The target, the N-terminal domain of a DjlA-type co-chaperone protein from Rhodospirillales: MDHYLKDLKMSVYEDGSIDESEVKTLRSVLARGLGRDEVQVLLDINTILSGSDYPSSFEDLFVDSLTTFALDGGTTISDDTWAWLKGHLLRDGTVDDLERKALQAIRAAAESVPDDLAALAG

The starting binder, a nanobody numbered sequentially along its chain: EVQLVESGGGLVQPGGSLRLSCAASGSSIRAYNSAWYRQAPGKGRELVAGIGFLGNTEYADSVKGRFTISRDNAKNTLYLQMNSLRPEDTAVYYCAFNGRATADFSNMDYWGQGTLVTVSS

Predicted complex (target, then binder):
Amino acid sequence: MDHYLKDLKMSVYEDGSIDESEVKTLRSVLARGLGRDEVQVLLDINTILSGSDYPSSFEDLFVDSLTTFALDGGTTISDDTWAWLKGHLLRDGTVDDLERKALQAIRAAAESVPDDLAALAG
Amino acid sequence: EVQLVESGGGLVQPGGSLRLSCAASGSSIRAYNSAWYRQAPGKGRELVAGIGFLGNTEYADSVKGRFTISRDNAKNTLYLQMNSLRPEDTAVYYCAFNGRATADFSNMDYWGQGTLVTVSS
């Protein structure tokens, strides 16, 4: 876990917000490497920000990152990647609006997706 | 199958402009690192410009300030705007993609057929 990501998550938790400058820095950090640990930080930040205003740039970053992560250099999401992602999205049995937007983007980008991913994307 | 088709090449005078397009099919460019490479006769292929999966851009020193890489996710198309063209810009230009989750343009997986740009009086 990048030291910056831990500090950012704590800052967002304490403040209940993320600003444009933090999103810009986060985008630069994630461009250097985006794996499960980094996606988990995005999911956690989204959960912390639930019910709060956040910049559209965070929404874009979230959707772009999950799409690249899901395809992992290919044209479909592997069963292993989907199982991991699903397990971390569905802790309370539902997906929120931003998570749904990310699933919609994955469905649009992939040649095919699992049926349950398509159902959750709506 | 990801497929890439370049267009927009041609003959142009020094100081002129061209806009190259790379139409992608088989997947969304949103998920990819994208780049333009070029190869002059008798030379190796070189990176001209890249745009990472999160939008960060990189340019070869020789084209900075003259060329602009961009993409349109809705049209699934990568662009290279080339201004102030010089004879040394003469080359076949290729678009290329990789799906790595690192903004890295050095090992591309999908390549177009290329479009010829000739800059000459």
């Amino acid at each position: 876990m990048d030291h910056y990501l831990k500090d950012l998550k704590m800052s967002v938790y304490e403040d209940g917000s993320i600003d444009e400058s933090e999103v810009k820095t986060l985008r630069s950090v994630l461009a250097r490497g985006l794996g499960r640990d980094e996606v988990q930080v995005l999911l956690d930040i989204n959960t912390i920000l639930s019910g709060s205003d956040y910049p559209s740039s965070f929404e874009d970053l979230f959707v772009d990152s999950l799409t690249t992560f899901a395809l992992d250099g290919g044209t479909t999401i592997s069963d292993d990647t989907w199982a991991w992602l699903k397990g971390h999205l569905l802790r309370d049995g539902t997906v929120d609006d931003l998570e749904r937007k990310a699933l919609q983007a994955i469905r649009a980008a992939a040649e095919s997706v699992p049926d349950d991913l398509a159902a959750l994307a709506g | 199958e990801v497929q890439l088709v370049e267009s927009g090449g041609g003959l142009v005078q020094p100081g002129g402009s061209l806009r190259l397009s790379c139409a992608a099919s088989g997947s969304s460019i949103r998920a990819y690192n994208s780049a333009w490479y070029r190869q002059a006769p008798g030379k190796g292929r070189e990176l001209v410009a890249g745009i990472g999966f999160l939008g960060n851009t990189e340019y070869a020193d020789s084209v900075k300030g003259r060329f602009t890489i961009s993409r349109d996710n809705a049209k699934n198309t990568l662009y290279l705007q080339m201004n102030s063209l010089r004879p040394e810009d003469t080359a076949v230009y290729y678009c290329a993609f990789n799906g790595r989750a690192t903004a890295d343009f050095s090992n591309m997986d999908y390549w177009g057929q290329g479009t010829l740009v000739t800059v000459s009086s």

The site combined helical residues of the target (R27 to R32, L61 to L71, and A109) with neighbouring loops around L34, G73 and E111. The binder's CDR1 ran from target A109 across to D64, T68 and G74. CDR2 lay between the helices bearing target A31 and D64, and CDR3 met target A31 to L34 as well as G73.

All structures and binding effects here were computed, and none was measured. Each step made one or more swaps in the reference, meaning the best binder so far, and was compared with it.

The Y110Q variant was predicted to be less able to bind the target. Y110, in CDR3, had only grazed target G73, yet with glutamine there the complex could not be modelled reliably. So slight a contact does not explain the drop, though the ring may have helped support its own loop.

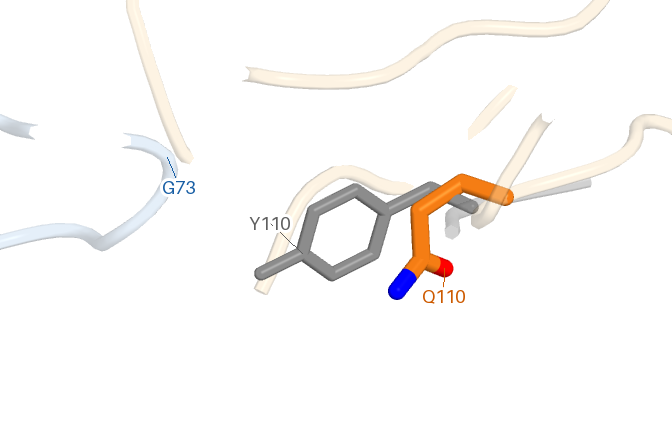
Y110Q near target G73, with the old side chain in gray, the new one in orange and target residues in blue. These views use one predicted model apiece and draw its polar contacts as dashes; the description keeps to bonds found in a majority of the models.

For S27E, predicted affinity fell sharply relative to the reference. S27, in CDR1, had hydrogen-bonded to the backbone of target A109, and the variant had no dependable binding arrangement. A serine hydroxyl can donate a hydrogen bond at close range. Glutamate is longer and normally cannot donate one, and its charge may also have been unwelcome near target E111.

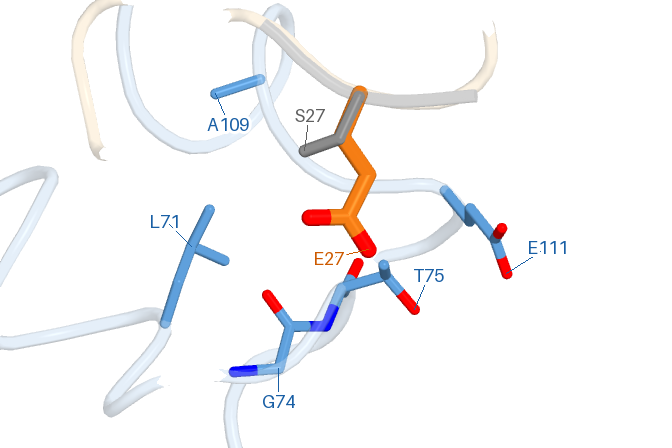
S27E laid onto the reference pose, with target L71, T75, A109 and E111.

The computed effect of G99L on binding was strongly negative. G99, in CDR3, had formed a backbone-to-backbone hydrogen bond with target G73, and the leucine variant could not be placed with confidence. Glycine lets main chains approach closely and adopt unusual angles, so a bulky side chain plausibly obstructed this pairing.

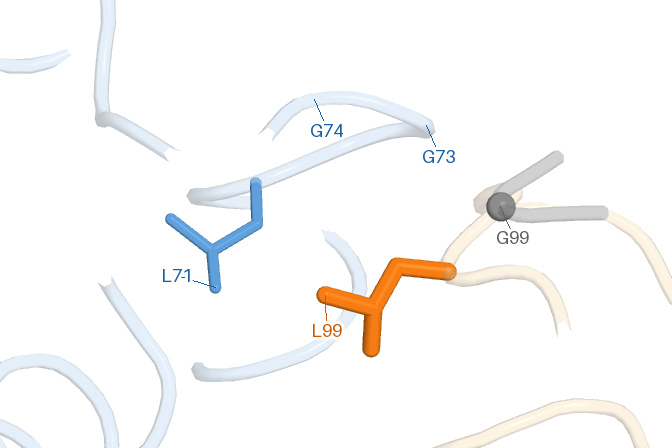
G99L beside target L71, G73 and G74.

With R30H, the binder's predicted affinity was lowered. R30, in CDR1, had made a salt bridge with target D64, whereas histidine merely brushed target D64, T67 and T68. Being shorter and mostly uncharged at neutral pH, histidine was probably a poor substitute for arginine opposite an aspartate.

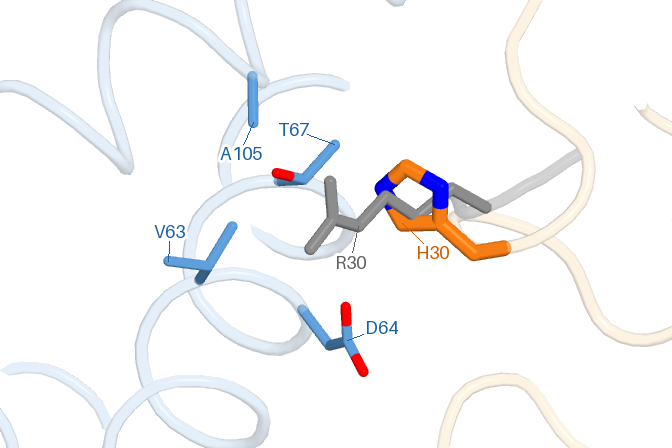
R30H with target V63, D64 and T67.

The A101S variant was expected to be much less able to bind. A101, in CDR3, had packed against target L34 and shared a backbone hydrogen bond with it. No trustworthy pose emerged for the variant. Serine has the same backbone groups, so the likelier problem was a polar hydroxyl placed against a hydrophobic leucine.

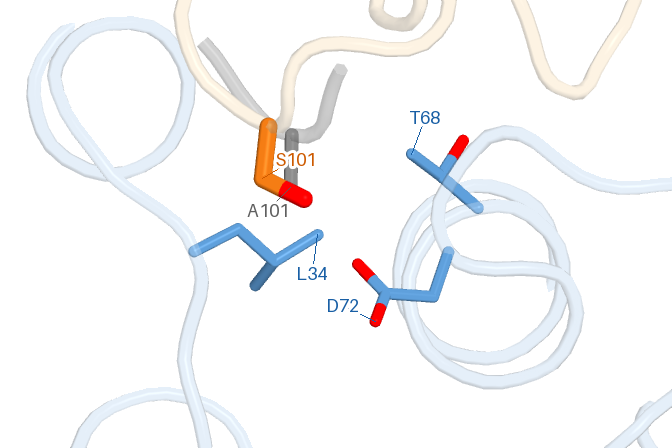
A101S with target L34, T68 and D72.

For F53I, L54W and A103V together, predicted affinity fell steeply. In CDR2, F53 had rested on target A31, L34 and T68. L54 had nestled among target R27, L30, A31, L61 and D64, with a backbone hydrogen bond to R27. In CDR3, A103 had both packed on target A31 and paired with its backbone.

The variant's placement was uncertain. All the new side chains were hydrophobic, which suggests that shape mattered as well as greasiness, but no single swap could be blamed.

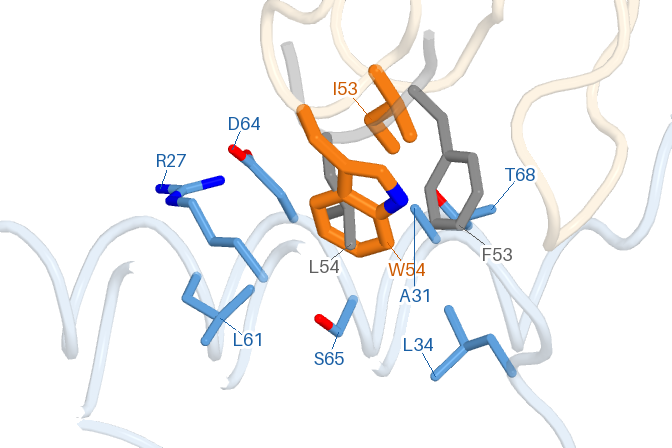
F53I and L54W among target R27, A31, L34, L61, D64 and T68.

The modelled effect of S28Y on binding was negative. The binder's S28, in CDR1, had sat against target A109, and the tyrosine variant gave no reliable complex. A large ring may have been hard to accommodate without shifting this stretch of the loop.

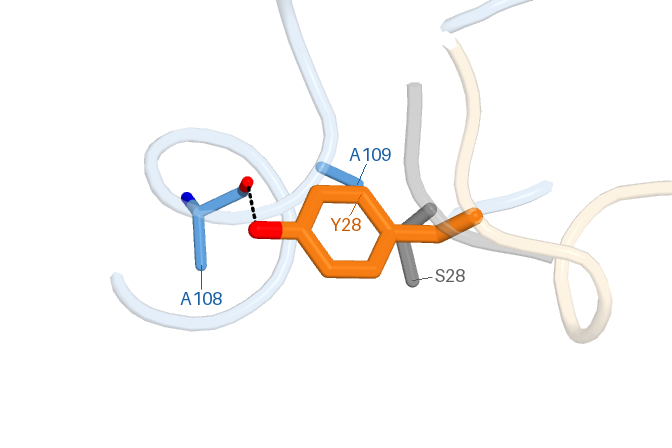
S28Y next to target A108 and A109.

With S27E, R30V and T102L combined, predicted affinity was greatly lowered. The swaps removed the serine that bonded to target A109, the arginine that paired with target D64, and the CDR3 threonine that lay against target R32. The new contacts could not be established. S27E had already done comparable harm alone, so this step said little about the other swaps.

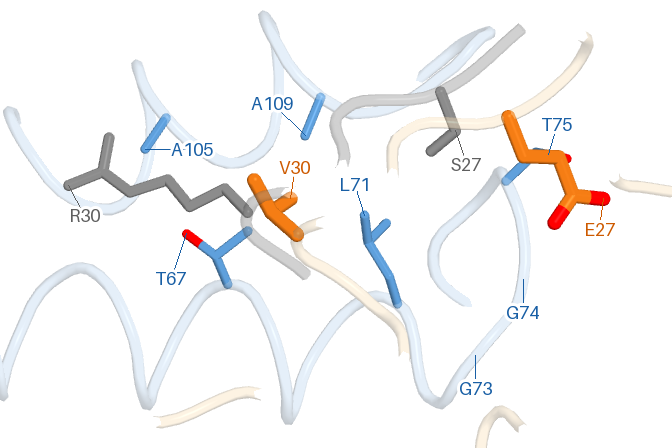
S27E and R30V with target T67, L71, T75, A105 and A109.

The variant carrying G26L, S28Y and L54F was predicted to bind less well. L26, in CDR1, only skimmed target T75, where glycine had skimmed T75 and E111. Y28 hydrogen-bonded to target D64 and packed on target T67, A105 and A109. F54 kept the leucine's packing partners and added target S65, but lacked the backbone hydrogen bond to target R27.

The binder's S27 also lost its bond to target A109. The added side-chain contacts apparently did not repay these losses, although the swaps' separate effects remained unknown.

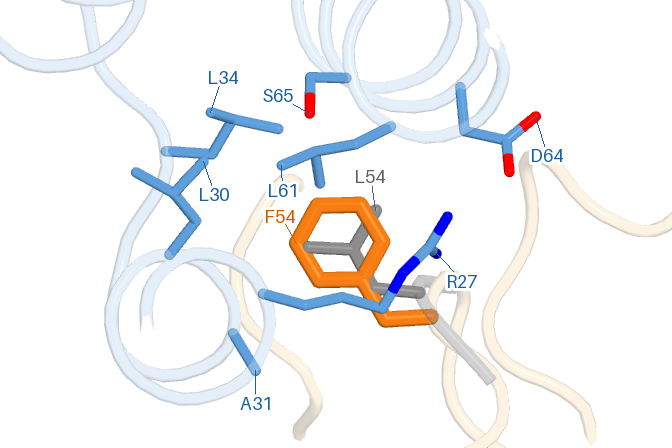
L54F among target R27, L30, A31, L61, D64 and S65.

For A101L, predicted affinity rose. Leucine kept the alanine's backbone hydrogen bond and packing with target L34, and reached target T68 as well. In CDR1, the backbone hydrogen bond to target T68 passed from the binder's A31 to its R30, which also came to rest on target T67.

Read alongside A101S, this suggested a nonpolar patch with more room than alanine could fill. A101L was carried forward in the new reference.

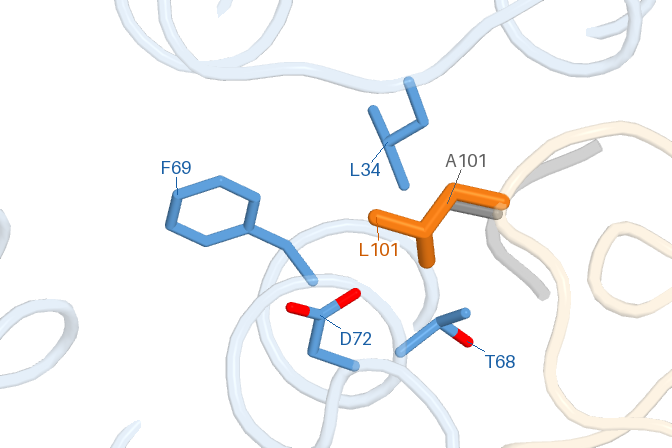
A101L with target L34, T68, F69 and D72.

The predicted effect of R30K on binding was strongly negative. Arginine had supplied the salt bridge to target D64, along with packing on T67 and a backbone hydrogen bond to T68. The lysine variant had no convincing pose despite keeping the positive charge. Together with R30H, this implied a need for arginine's reach or its flat guanidinium group, which can grip both oxygens of a carboxylate.

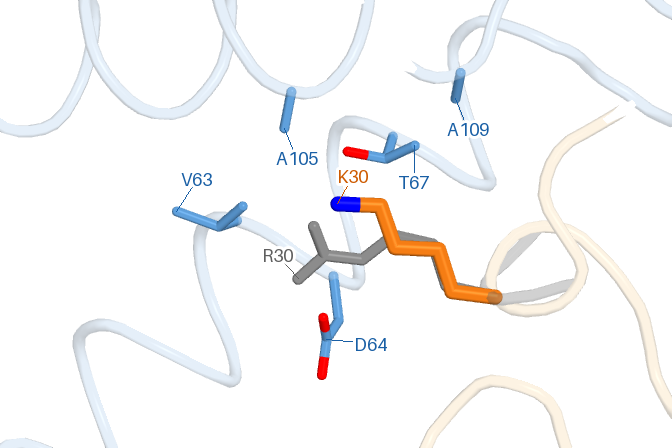
R30K laid onto the reference pose, with target D64, T67 and A105.

With S27Q, N56Y and L101M, expected affinity was lowered a great deal. S27 had packed on target T75 and bonded to the backbone of target A109. N56, in CDR2, had made only glancing contact with target S28 and A31, while L101 had lain on target L34 and T68.

The variant could not be positioned reliably. Lengthening residue 27 was a reasonable suspect after S27E, but the tyrosine or the more flexible methionine could also have been responsible.

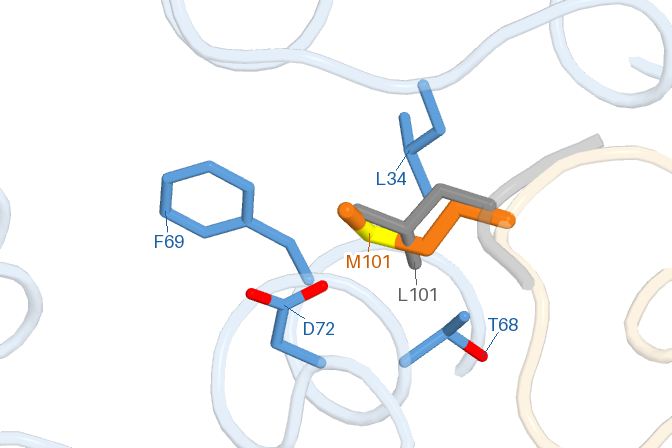
L101M with target L34, T68, F69 and D72.

The variant with G26F, S28G and I29V, all in CDR1, was predicted to be better able to bind. Where glycine had hardly met the target, F26 spread over target L71, T75, A109, A110 and E111. G28 replaced serine's packing on target A109 with a backbone-to-backbone hydrogen bond. Residue 29 made no steady target contact before or after.

Nearby, S27 gained a bond to the backbone of target A108. The binder's A31 took back the bond to target T68 from R30, and took over the packing on target T67 while leaving target L71. Plausibly the ring covered unused surface while glycine let the loop draw close, but no swap was tested alone. All three were carried forward in the new reference.

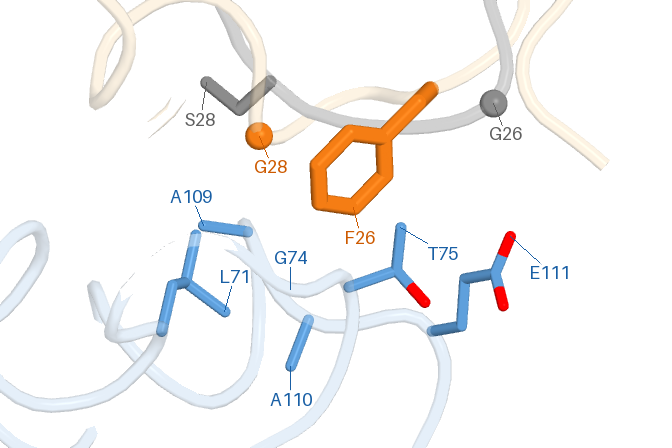
G26F and S28G with target L71, T75, A109, A110 and E111.

For F26Y, L54E and T102E, predicted affinity dropped sharply. The swaps added a hydroxyl to the ring lying over target L71 and A109, put a charge among target L30, A31 and L61, and put another beside target R32. No credible pose resulted. Burying glutamate in that largely nonpolar pocket, close to target D64, seemed the likeliest cost, though it was not isolated.

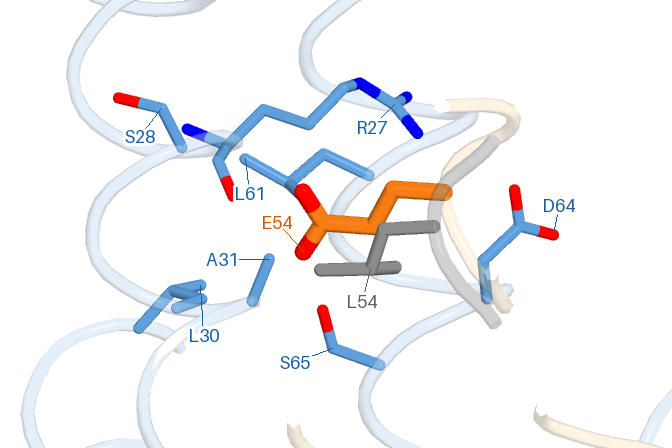
L54E laid onto the reference pose, with target R27, L30, A31, L61 and D64.

The computed effect of R30F, G99R and T102P on binding was strongly negative, and the variant's contacts were unresolved. Phenylalanine could not replace the salt bridge to target D64. Arginine added bulk where glycine had paired with target G73, and proline constrained the backbone beside target R32. Any of these might have sufficed, as positions 30 and 99 had each been sensitive alone.

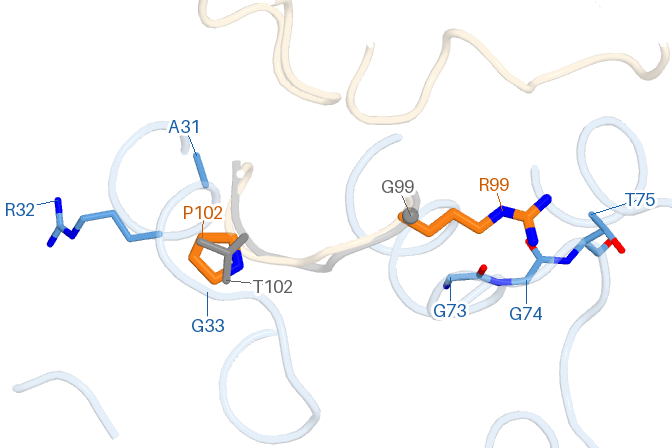
G99R and T102P laid onto the reference pose, with target A31, R32, G73 and G74.

With T102V, predicted affinity was greatly lowered. Valine packed on target R32 just as threonine had, and the binder's Y32 gained packing on target G73. However, F26 in CDR1 lost its contacts with target L71, A109 and E111. Valine resembles threonine in shape but lacks the hydroxyl, which may have helped set the binder's orientation. The local contacts did not explain so large a drop.

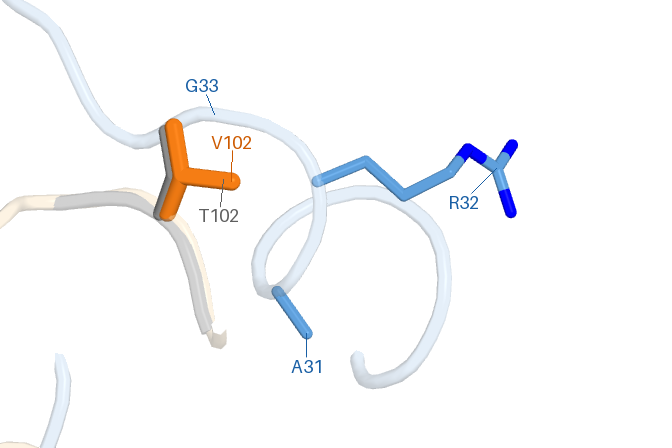
T102V with target A31, R32 and G33.

The best design overall carried G26F, S28G, I29V and A101L. It was predicted to bind far better than the starting nanobody, and its interface was modelled with confidence.

Its sequence: EVQLVESGGGLVQPGGSLRLSCAASFSGVRAYNSAWYRQAPGKGRELVAGIGFLGNTEYADSVKGRFTISRDNAKNTLYLQMNSLRPEDTAVYYCAFNGRLTADFSNMDYWGQGTLVTVSS

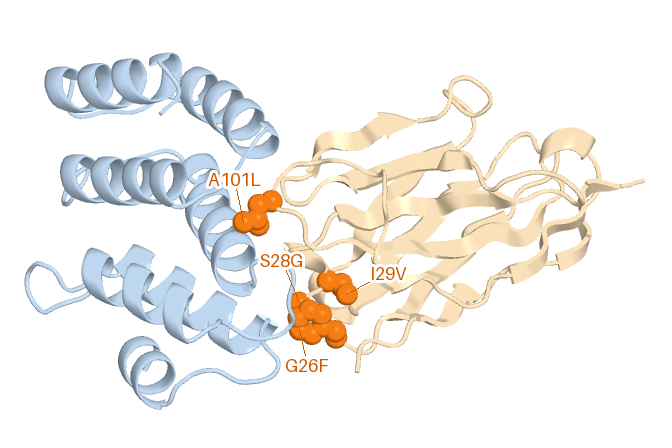
The whole final complex, with the target in pale blue, the binder in pale orange and side chains that differ from the start as orange spheres.

The predictions favored a binder that brought its backbone close to this target and placed hydrophobic side chains selectively. In CDR1, that meant phenylalanine at 26 over target L71 and A109, with serine at 27 and glycine at 28 bonding to the target backbone, although F26 and G28 were supported only as a set with V29. Position 30 needed arginine opposite target D64. In CDR2, F53 and L54 filled the surface around target A31, and no combination that altered them helped.

In CDR3, the predictions favored glycine at 99 against target G73, leucine at 101 on target L34 and T68, and threonine at 102 beside target R32, with A103 and Y110 retained. They argued against long side chains at 27, bulk at 28 or 99, a small polar residue at 101 and, less certainly, charge at 54. Even conservative swaps such as R30K and T102V were predicted to be costly.